The target is a bacterial globin domain-containing protein.

Target sequence: MSPDQVHLIRKSFAELSRLEHVAALVFYRRLFELDPKLRSLFTADIEEQSRKLIDMLGVLISMLERPVGLELELRAMGARHAGYGVKDEHYATVGQALLDMLASALGEDFTPEVRAAWTELYGAVESTMKAGALESDSDVLHDHRADK

Starting minibinder sequence: SKKKGSGKIGVIFFSDEEYVYLLAFIYKNRRIFFEDDEEAEEMIEYYLRRIAEYYGSPSLYDQILKLFYEYAEDEEFDKEEIREKIRKILEEN

Co-folded model of the target and the binder:
């Protein structure tokens, strides 16, 4: 990602986070509209889950300028999520719900450039996690200790 | 009104265990991610306090932060061990 794209993401996230958890309610509404079966996977309070979503995005965004070393952990996370039953189609659904949340929260500030930056960020995370899931399947002959 | 452990059916990308482990990883490797140790520590403490608030458990903050210090000081600390300890702390709170 370019320095300009990182700036756009940080600025738009700051605007999103001033809305606190309200914006993230849009994320979950869209997520369940796109795939109603996902509703059964969320047993916790959606309002609480919305706050956690915003906090997690804040953590990930804090690392955007120095992504070195993060790739291996995202691959391991992807492998663990495949074990939880996450499929390729779920990544697409989450990505669309994320973009819909941003569009709703940012309005006219969700310019084509901001949308492209978030699309690229999510795409990189998705590709890395999927690569980790695939590698875990192909490494069956090795002691694949995700913790090491 | 809090749910511990987030259930076994994966909260995709957002399980408490995965999130806290990510914070532990960032803390251990903070010099890679940040130029200023104080900036990294402030960020980690902020998000740990929010987790403790979600759980309604002030002692959760202290338990996890202590675990982060232990994890950062031991280069041979097993990644599965840290995840298991996180899971147990979250389940107990």
């Amino acid at each position: 990602m370019s320095p300009d794209q990182v700036h756009l993401i940080r600025k738009s996230f700051a605007e999103l986070s001033r809305l606190e958890h309200v914006a993230a309610l849009v994320f979950y509404r869209r997520l369940f509209e796109l795939d109603p079966k996902l509703r059964s996977l969320f047993t916790a309070d959606i309002e609480e889950q919305s706050r956690k979503l915003i906090d997690m995005l804040g953590v990930l965004i804090s690392m955007l300028e120095r992504p070195v070393g993060l790739e291996l952990e995202l691959r391991a996370m992807g492998a663990r999520h495949a074990g939880y039953g996450v499929k390729d189609e779920h990544y697409a659904t989450v990505g669309q719900a994320l973009l819909d949340m941003l569009a709703s929260a940012l309005g006219e500030d969700f310019t084509p450039e901001v949308r492209a930056a978030w699309t690229e960020l999510y795409g990189a995370v998705e590709s890395t996690m999927k690569a980790g899931a695939l590698e875990s399947d192909s490494d069956v002959l090795h002691d694949h200790r995700a913790d090491k | 009104s809090k749910k511990k452990g987030s259930g076994k059916i994966g909260v995709i990308f957002f399980s408490d265990e995965e999130y806290v482990y990510l914070l532990a990883f960032i803390y251990k490797n903070r010099r890679i991610f940040f130029e200023d140790d104080e900036e990294a520590e402030e960020m980690i403490e902020y998000y740990l306090r929010r987790i403790a608030e979600y759980y309604g458990s002030p002692s959760l903050y202290d338990q996890i932060l202590k675990l982060f210090y232990e994890y950062a000081e031991d280069e041979e600390f097993d990644k599965e061990e840290i995840r298991e300890k996180i899971r147990k702390i979250l389940e107990e709170n």

All structures and binding outcomes here are computed predictions, and none has been tested by experiment.

We begin with F33W+Y54V+D78E, which is predicted to reduce affinity, so the starting design remains the running best. The binder's Trp33 stays against target Met63 and adds a hydrogen bond to the Arg66 backbone. Val54, however, touches only target Glu48, where Tyr54 lay along Arg51 and Lys52 and hydrogen-bonded to Asp55. Position 78 makes no lasting contact, and the whole pose shifts, obscuring the cause.

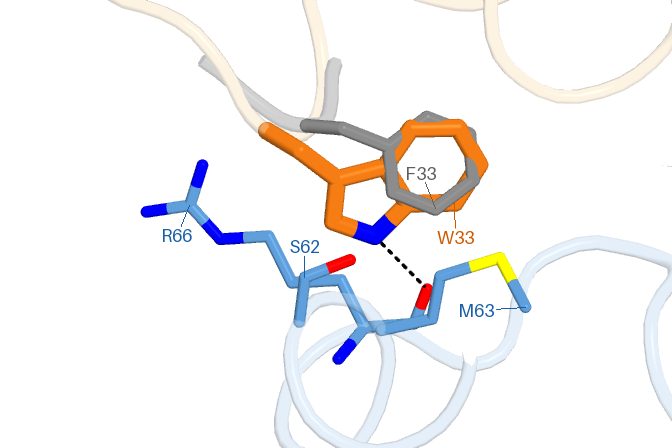
F33W near target Ser62, Met63 and Arg66, with the old binder overlaid on the new pose, the old side chain gray, the new one orange and target residues blue. Dashes in these pictures mark polar contacts in a single prediction; only those that persist from model to model count as bonds in the text.

With F13M+F34Y+R83K installed, the binder is expected to be far inferior, and it cannot be placed reliably. Its Phe13 had rested on target Val94, while backbone hydrogen bonds tied Phe13 and Phe34 to target His81 and Arg66. Flexible methionine may replace the ring at 13 poorly, but no replacement is isolated.

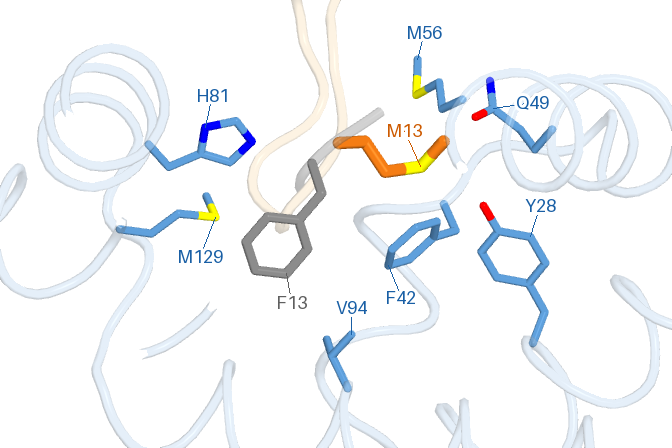
F13M among target residues including Met56, His81 and Val94.

According to the prediction, S1A+F33Y+R50Q makes the binder worse at holding the target. Its Tyr33 keeps target Met63 and hydrogen-bonds to the Val68 backbone, and position 1 stays uninvolved. Neutral Gln50 only grazes target Asp55, so losing the Arg50 salt bridge is a plausible cost.

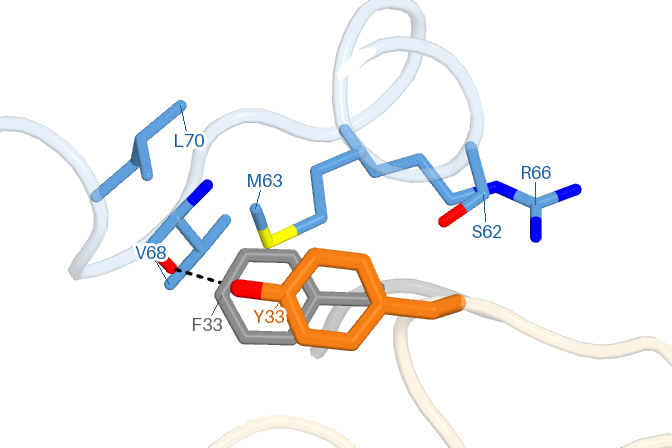
F33Y beside target Met63, Arg66 and Val68.

As for Y47S+E80S+R83D, predicted binding suffers badly and no dependable complex emerges. The binder's Tyr47 had covered target Asp55, Gly58 and Val59. Glycine leaves room for a ring to lie close against a helix, and serine probably cannot fill that space, though the other replacements may contribute.

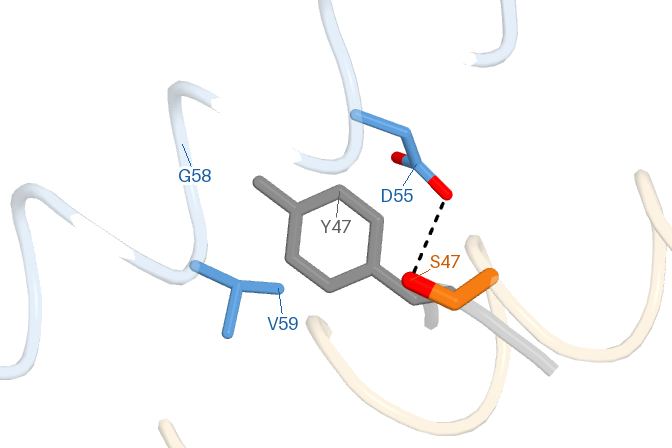
Y47S opposite target Asp55, Gly58 and Val59.

I9L+D16E+K79R comes out as affinity-reducing in the model. The binder's Glu16 and Arg79 preserve the salt bridges to target Lys52 and Glu73. Its residue 9 moves from target Leu41 to Tyr84, which loses its hydrogen bond from binder Glu18. Conserving charge and hydrophobicity evidently need not conserve the local fit.

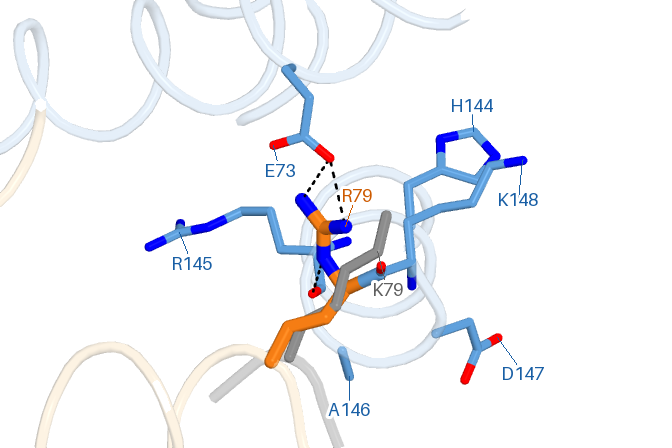
K79R with target Glu73 and the stretch from His144 to Lys148.

Carrying E18N+Y21F+E35Q, the design should prove a much poorer binder, with no well-defined position on the target. The replacements remove the charges that paired binder Glu18 with target Arg80 and binder Glu35 with target Arg66, plus the hydroxyl that bonded to target Glu73. Together, these polar losses may be too much.

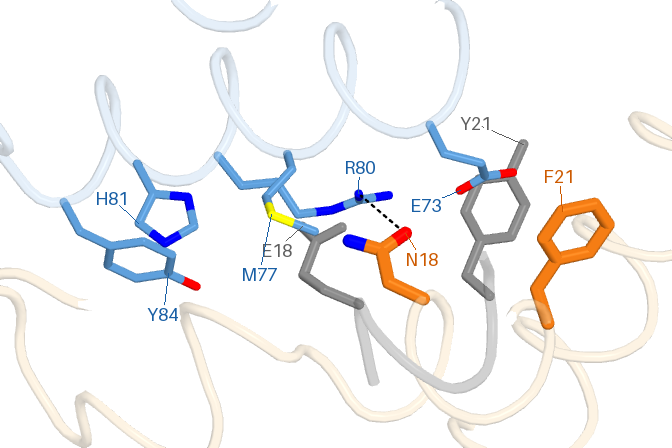
E18N and Y21F near target Glu73, Arg80, His81 and Tyr84.

The prediction for F14Y is a better hold on the target, and it becomes the running best. The binder's Phe14 touched only target Met56, whereas Tyr14 also reaches Lys52 and Leu53. No new hydrogen bond appears, so the gain probably comes from how the ring sits.

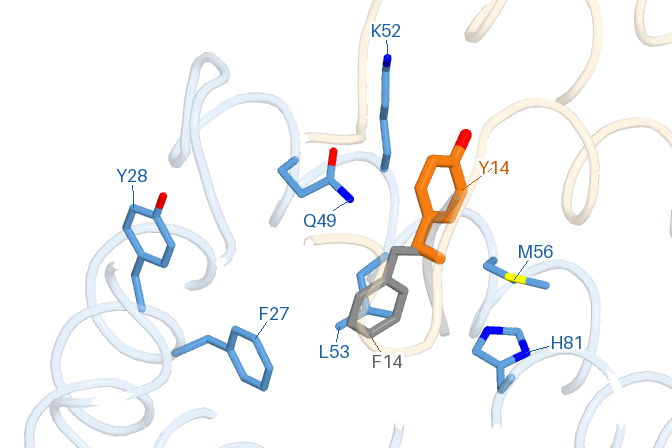
F14Y among target residues including Lys52, Leu53 and Met56.

On V11N+F34E, modelled binding falls sharply and the placement becomes uncertain. In the running best, Val11 merely brushes target His81 and Tyr84, and Phe34 brushes target Ser62 and Arg66. Such light contacts do not explain the loss, although making both hydrophobic residues polar could disturb the binder's own structure.

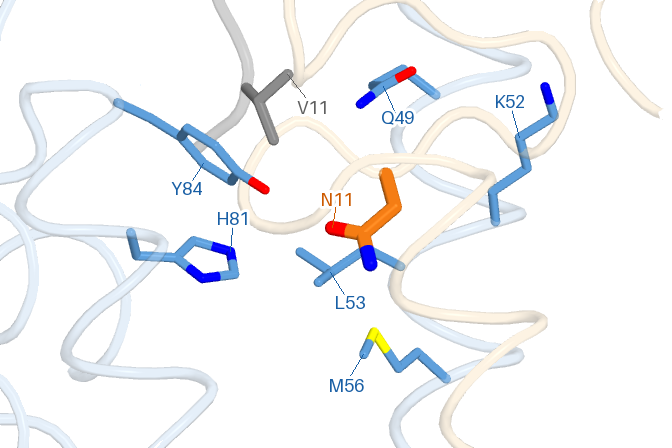
V11N overlaid on the earlier design's pose, near target His81 and Tyr84.

Y14F+E18D is predicted to lower affinity. The pose shifts, and the binder's ring at 14 leaves target Lys52 and Leu53 for Met77 while keeping Met56. Its shorter Asp18 still pairs with target Arg80 and now touches Met77, but gives up the packing against His81 and the hydrogen bond to Tyr84.

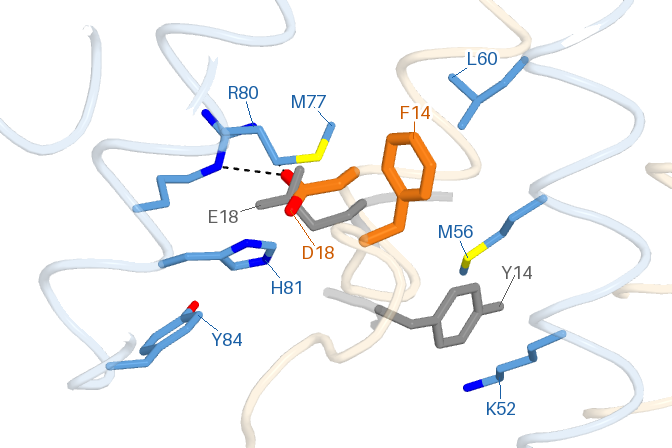
Y14F and E18D with target Lys52, Met56, Met77, Arg80, His81 and Tyr84.

With S6E+Y14F in place, we expect a far weaker binder. Its Glu6 loses the faint contact Ser6 made with target Thr43 and Gln49, and Phe14 again trades target Lys52 and Leu53 for Met77. The recurring move suggests that this seat is less favorable, though it does not explain the size of the drop.

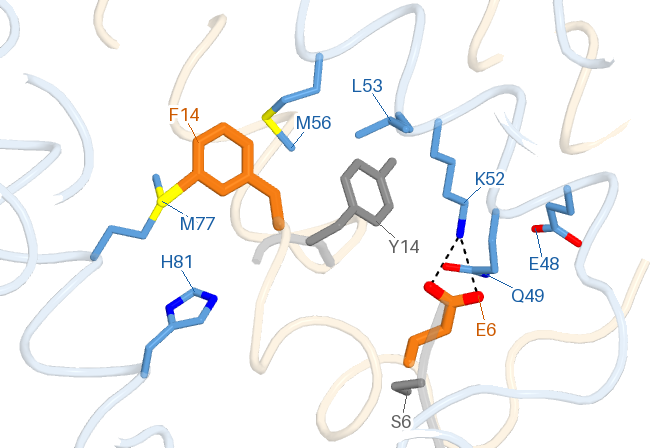
Y14F and S6E near target Gln49, Lys52, Leu53, Met56 and Met77.

By the prediction, E18D+Y54S improves the binder's grip, and both replacements join Tyr14 in the running best. Its Asp18 keeps the salt bridge to target Arg80, touches Met77 and hydrogen-bonds to His81 in place of Tyr84. Ser54 only skims target Glu48, Arg51 and Lys52, where the tyrosine packed. Elsewhere, binder Phe13, Phe25 and Met43 gain target Met129, Gly69 and Val59, respectively. The smaller side chains may let the binder settle better, but the credit cannot be divided.

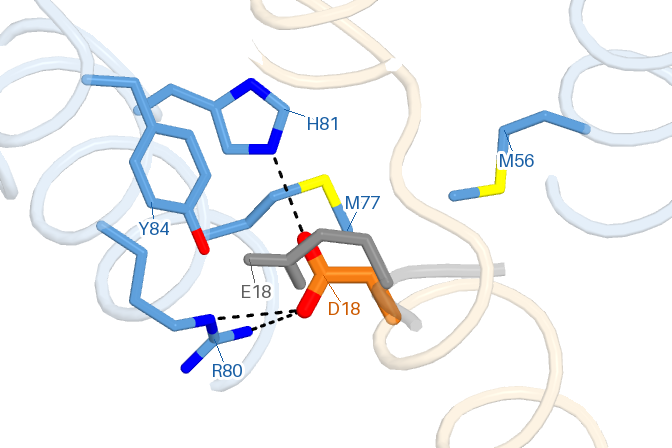
E18D beside target Met77, Arg80, His81 and Tyr84.

When it comes to F33Y alone, predicted binding suffers severely, leaving no trustworthy arrangement of the chains. The binder's Phe33 had lain against target Met63 and Arg66. Those contacts offer no clear reason for an added hydroxyl to cost so much.

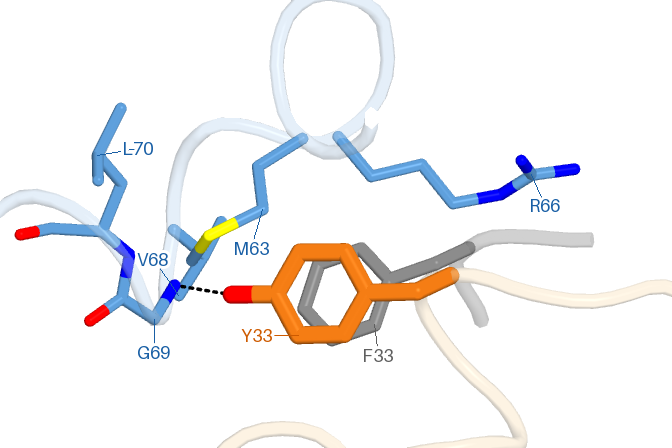
F33Y near target Met63, Arg66 and Val68.

Y14F+Y19I+Y21M is computed to enhance affinity and becomes the running best. This time the binder's Phe14 reaches target Lys52, Leu53, Met56 and Phe27. Ile19 sits on target Lys52 and Met56, releasing Asp55 and Val59, while Met21 loses the hydrogen bond to target Glu73. Binder Asp16 switches its salt bridge from target Lys52 to Arg51. Perhaps the smaller residue at 19 lets the phenylalanine seat well, in which case the ring's position matters more than its hydroxyl.

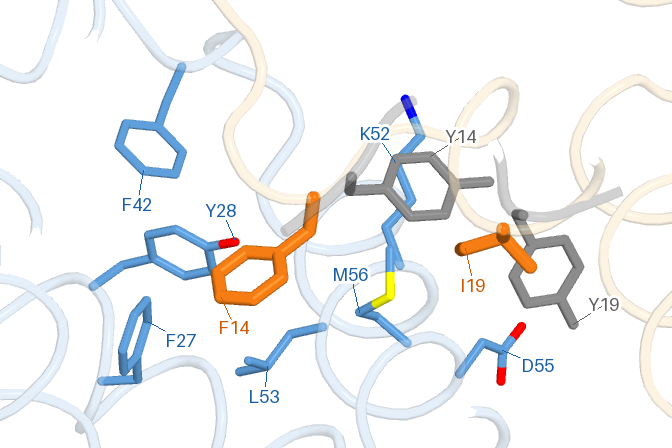
Y14F and Y19I among target Phe27, Lys52, Leu53, Asp55 and Met56.

With S6E added, the binder is expected to be about equivalent, and the running best stands. Neither serine nor glutamate at this loop position holds a lasting target contact, which fits the indifference.

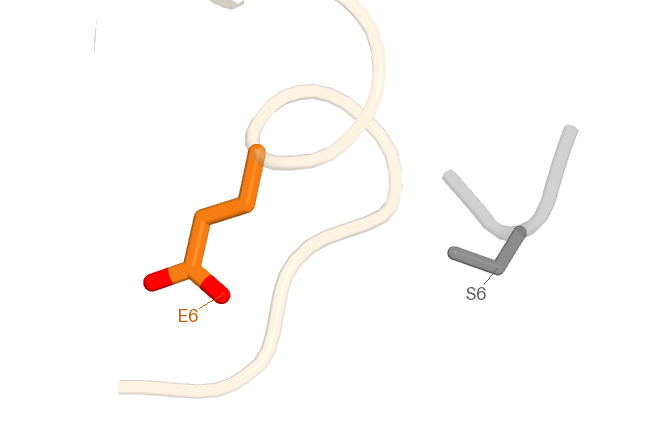
S6E with the old binder overlaid on the new pose and no target residue close enough to draw.

In the prediction, S6E+F33Y leaves the binder's hold much the same, so it is not kept. Its Tyr33 retains target Met63, adds Arg66 and hydrogen-bonds to the Val68 backbone, but binder Ile32 loses its backbone bond to target Arg66. These changes may cancel. Tyrosine is tolerated here, so its earlier collapse seems to depend on context.

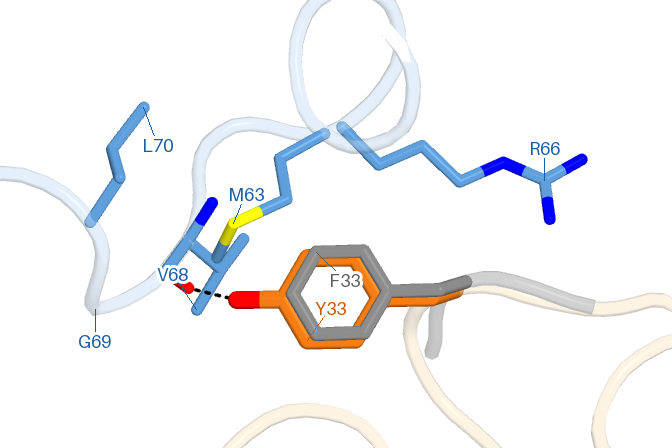
F33Y alongside target Met63, Arg66, Val68 and Leu70.

For D16E+L22Y+F33Y, predicted binding suffers. The binder's Glu16 still pairs with target Arg51, and Tyr33 behaves as in the previous round. Tyr22 keeps the leucine's contacts with target Met56, Val59, Leu60, Met63 and Met77, and adds a hydrogen bond to the Glu73 backbone. A bulky, partly polar ring may strain this hydrophobic patch, although it is not tested alone.

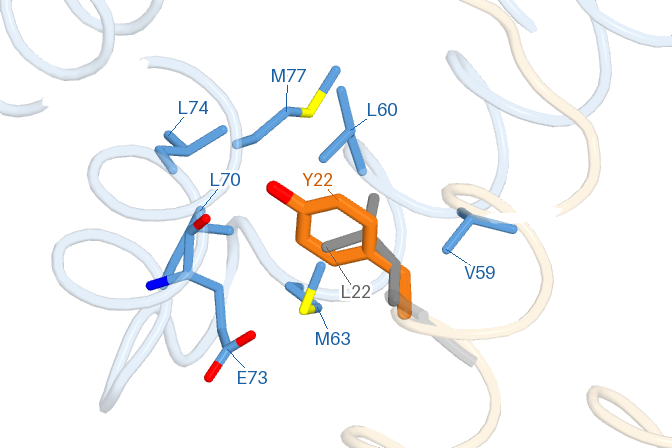
L22Y among target Val59, Leu60, Met63, Glu73 and Met77.

I19L+K79S reads as affinity-neutral in the model and is not carried forward. The binder's Leu19 keeps target Met56 and exchanges Lys52 for Asp55 and Val59. Ser79 gives up the salt bridge to target Glu73, while binder Glu39 gains one with target Arg66. The old bridge appears dispensable, or at least replaceable.

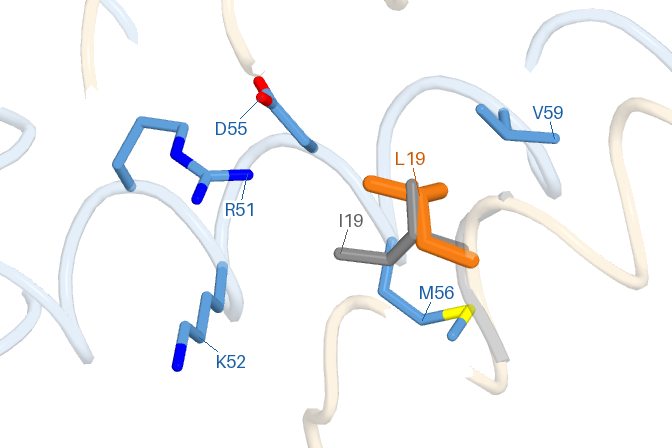
I19L near target Lys52, Asp55, Met56 and Val59.

With R83F installed, the design should be a comparable binder, leaving the running best unchanged. Its Phe83 still lies against target Arg80, without the like-charge pairing that Arg83 made. The repulsion may simply have been mild.

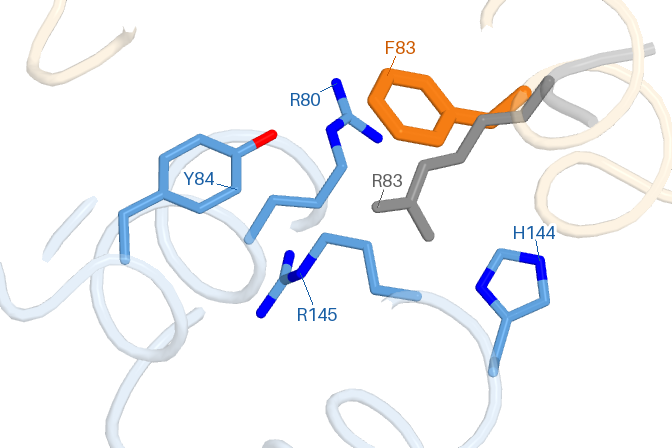
R83F near target Arg80, Tyr84, His144 and Arg145.

The overall best is the design from the Y14F+Y19I+Y21M round, predicted to bind far better than the start. It differs from the start by E18D+Y19I+Y21M+Y54S, with position 14 back at phenylalanine.

Final sequence: SKKKGSGKIGVIFFSDEDIVMLLAFIYKNRRIFFEDDEEAEEMIEYYLRRIAESYGSPSLYDQILKLFYEYAEDEEFDKEEIREKIRKILEEN

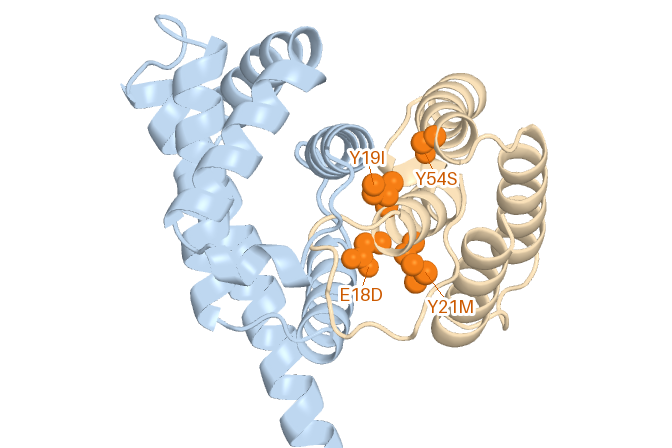
The whole final complex, with the target pale blue, the binder pale orange and the side chains that differ from the start as orange spheres.

The predictions favor a hydrophobic center on the binder. That means a ring at 14 seated against target Lys52, Leu53 and Met56, an aliphatic residue at 19, and leucine at 22 on the patch formed by target Met56, Val59, Leu60, Met63 and Met77. Around these, the best design keeps Phe13 against target Val86, His90, Tyr91 and Val94, Phe25 and Phe33 on target Met63, and Tyr47 over target Gly58 and Val59.

At the edges, they favor acidic binder residues at 16 and 18, facing target Arg51 and Arg80, and Arg50 facing target Asp55. A small serine serves at 54, and binder positions 6, 79 and 83 look permissive. Changes to avoid include removing the ring at 13 or 47, neutralizing 18 or 50, enlarging 22, and making 11 and 34 polar, although each was tried only alongside other replacements. Tyrosine at 33 never comes with a predicted gain, even when it adds a hydrogen bond, and the fit of neighboring side chains seems to count for more than any one added contact.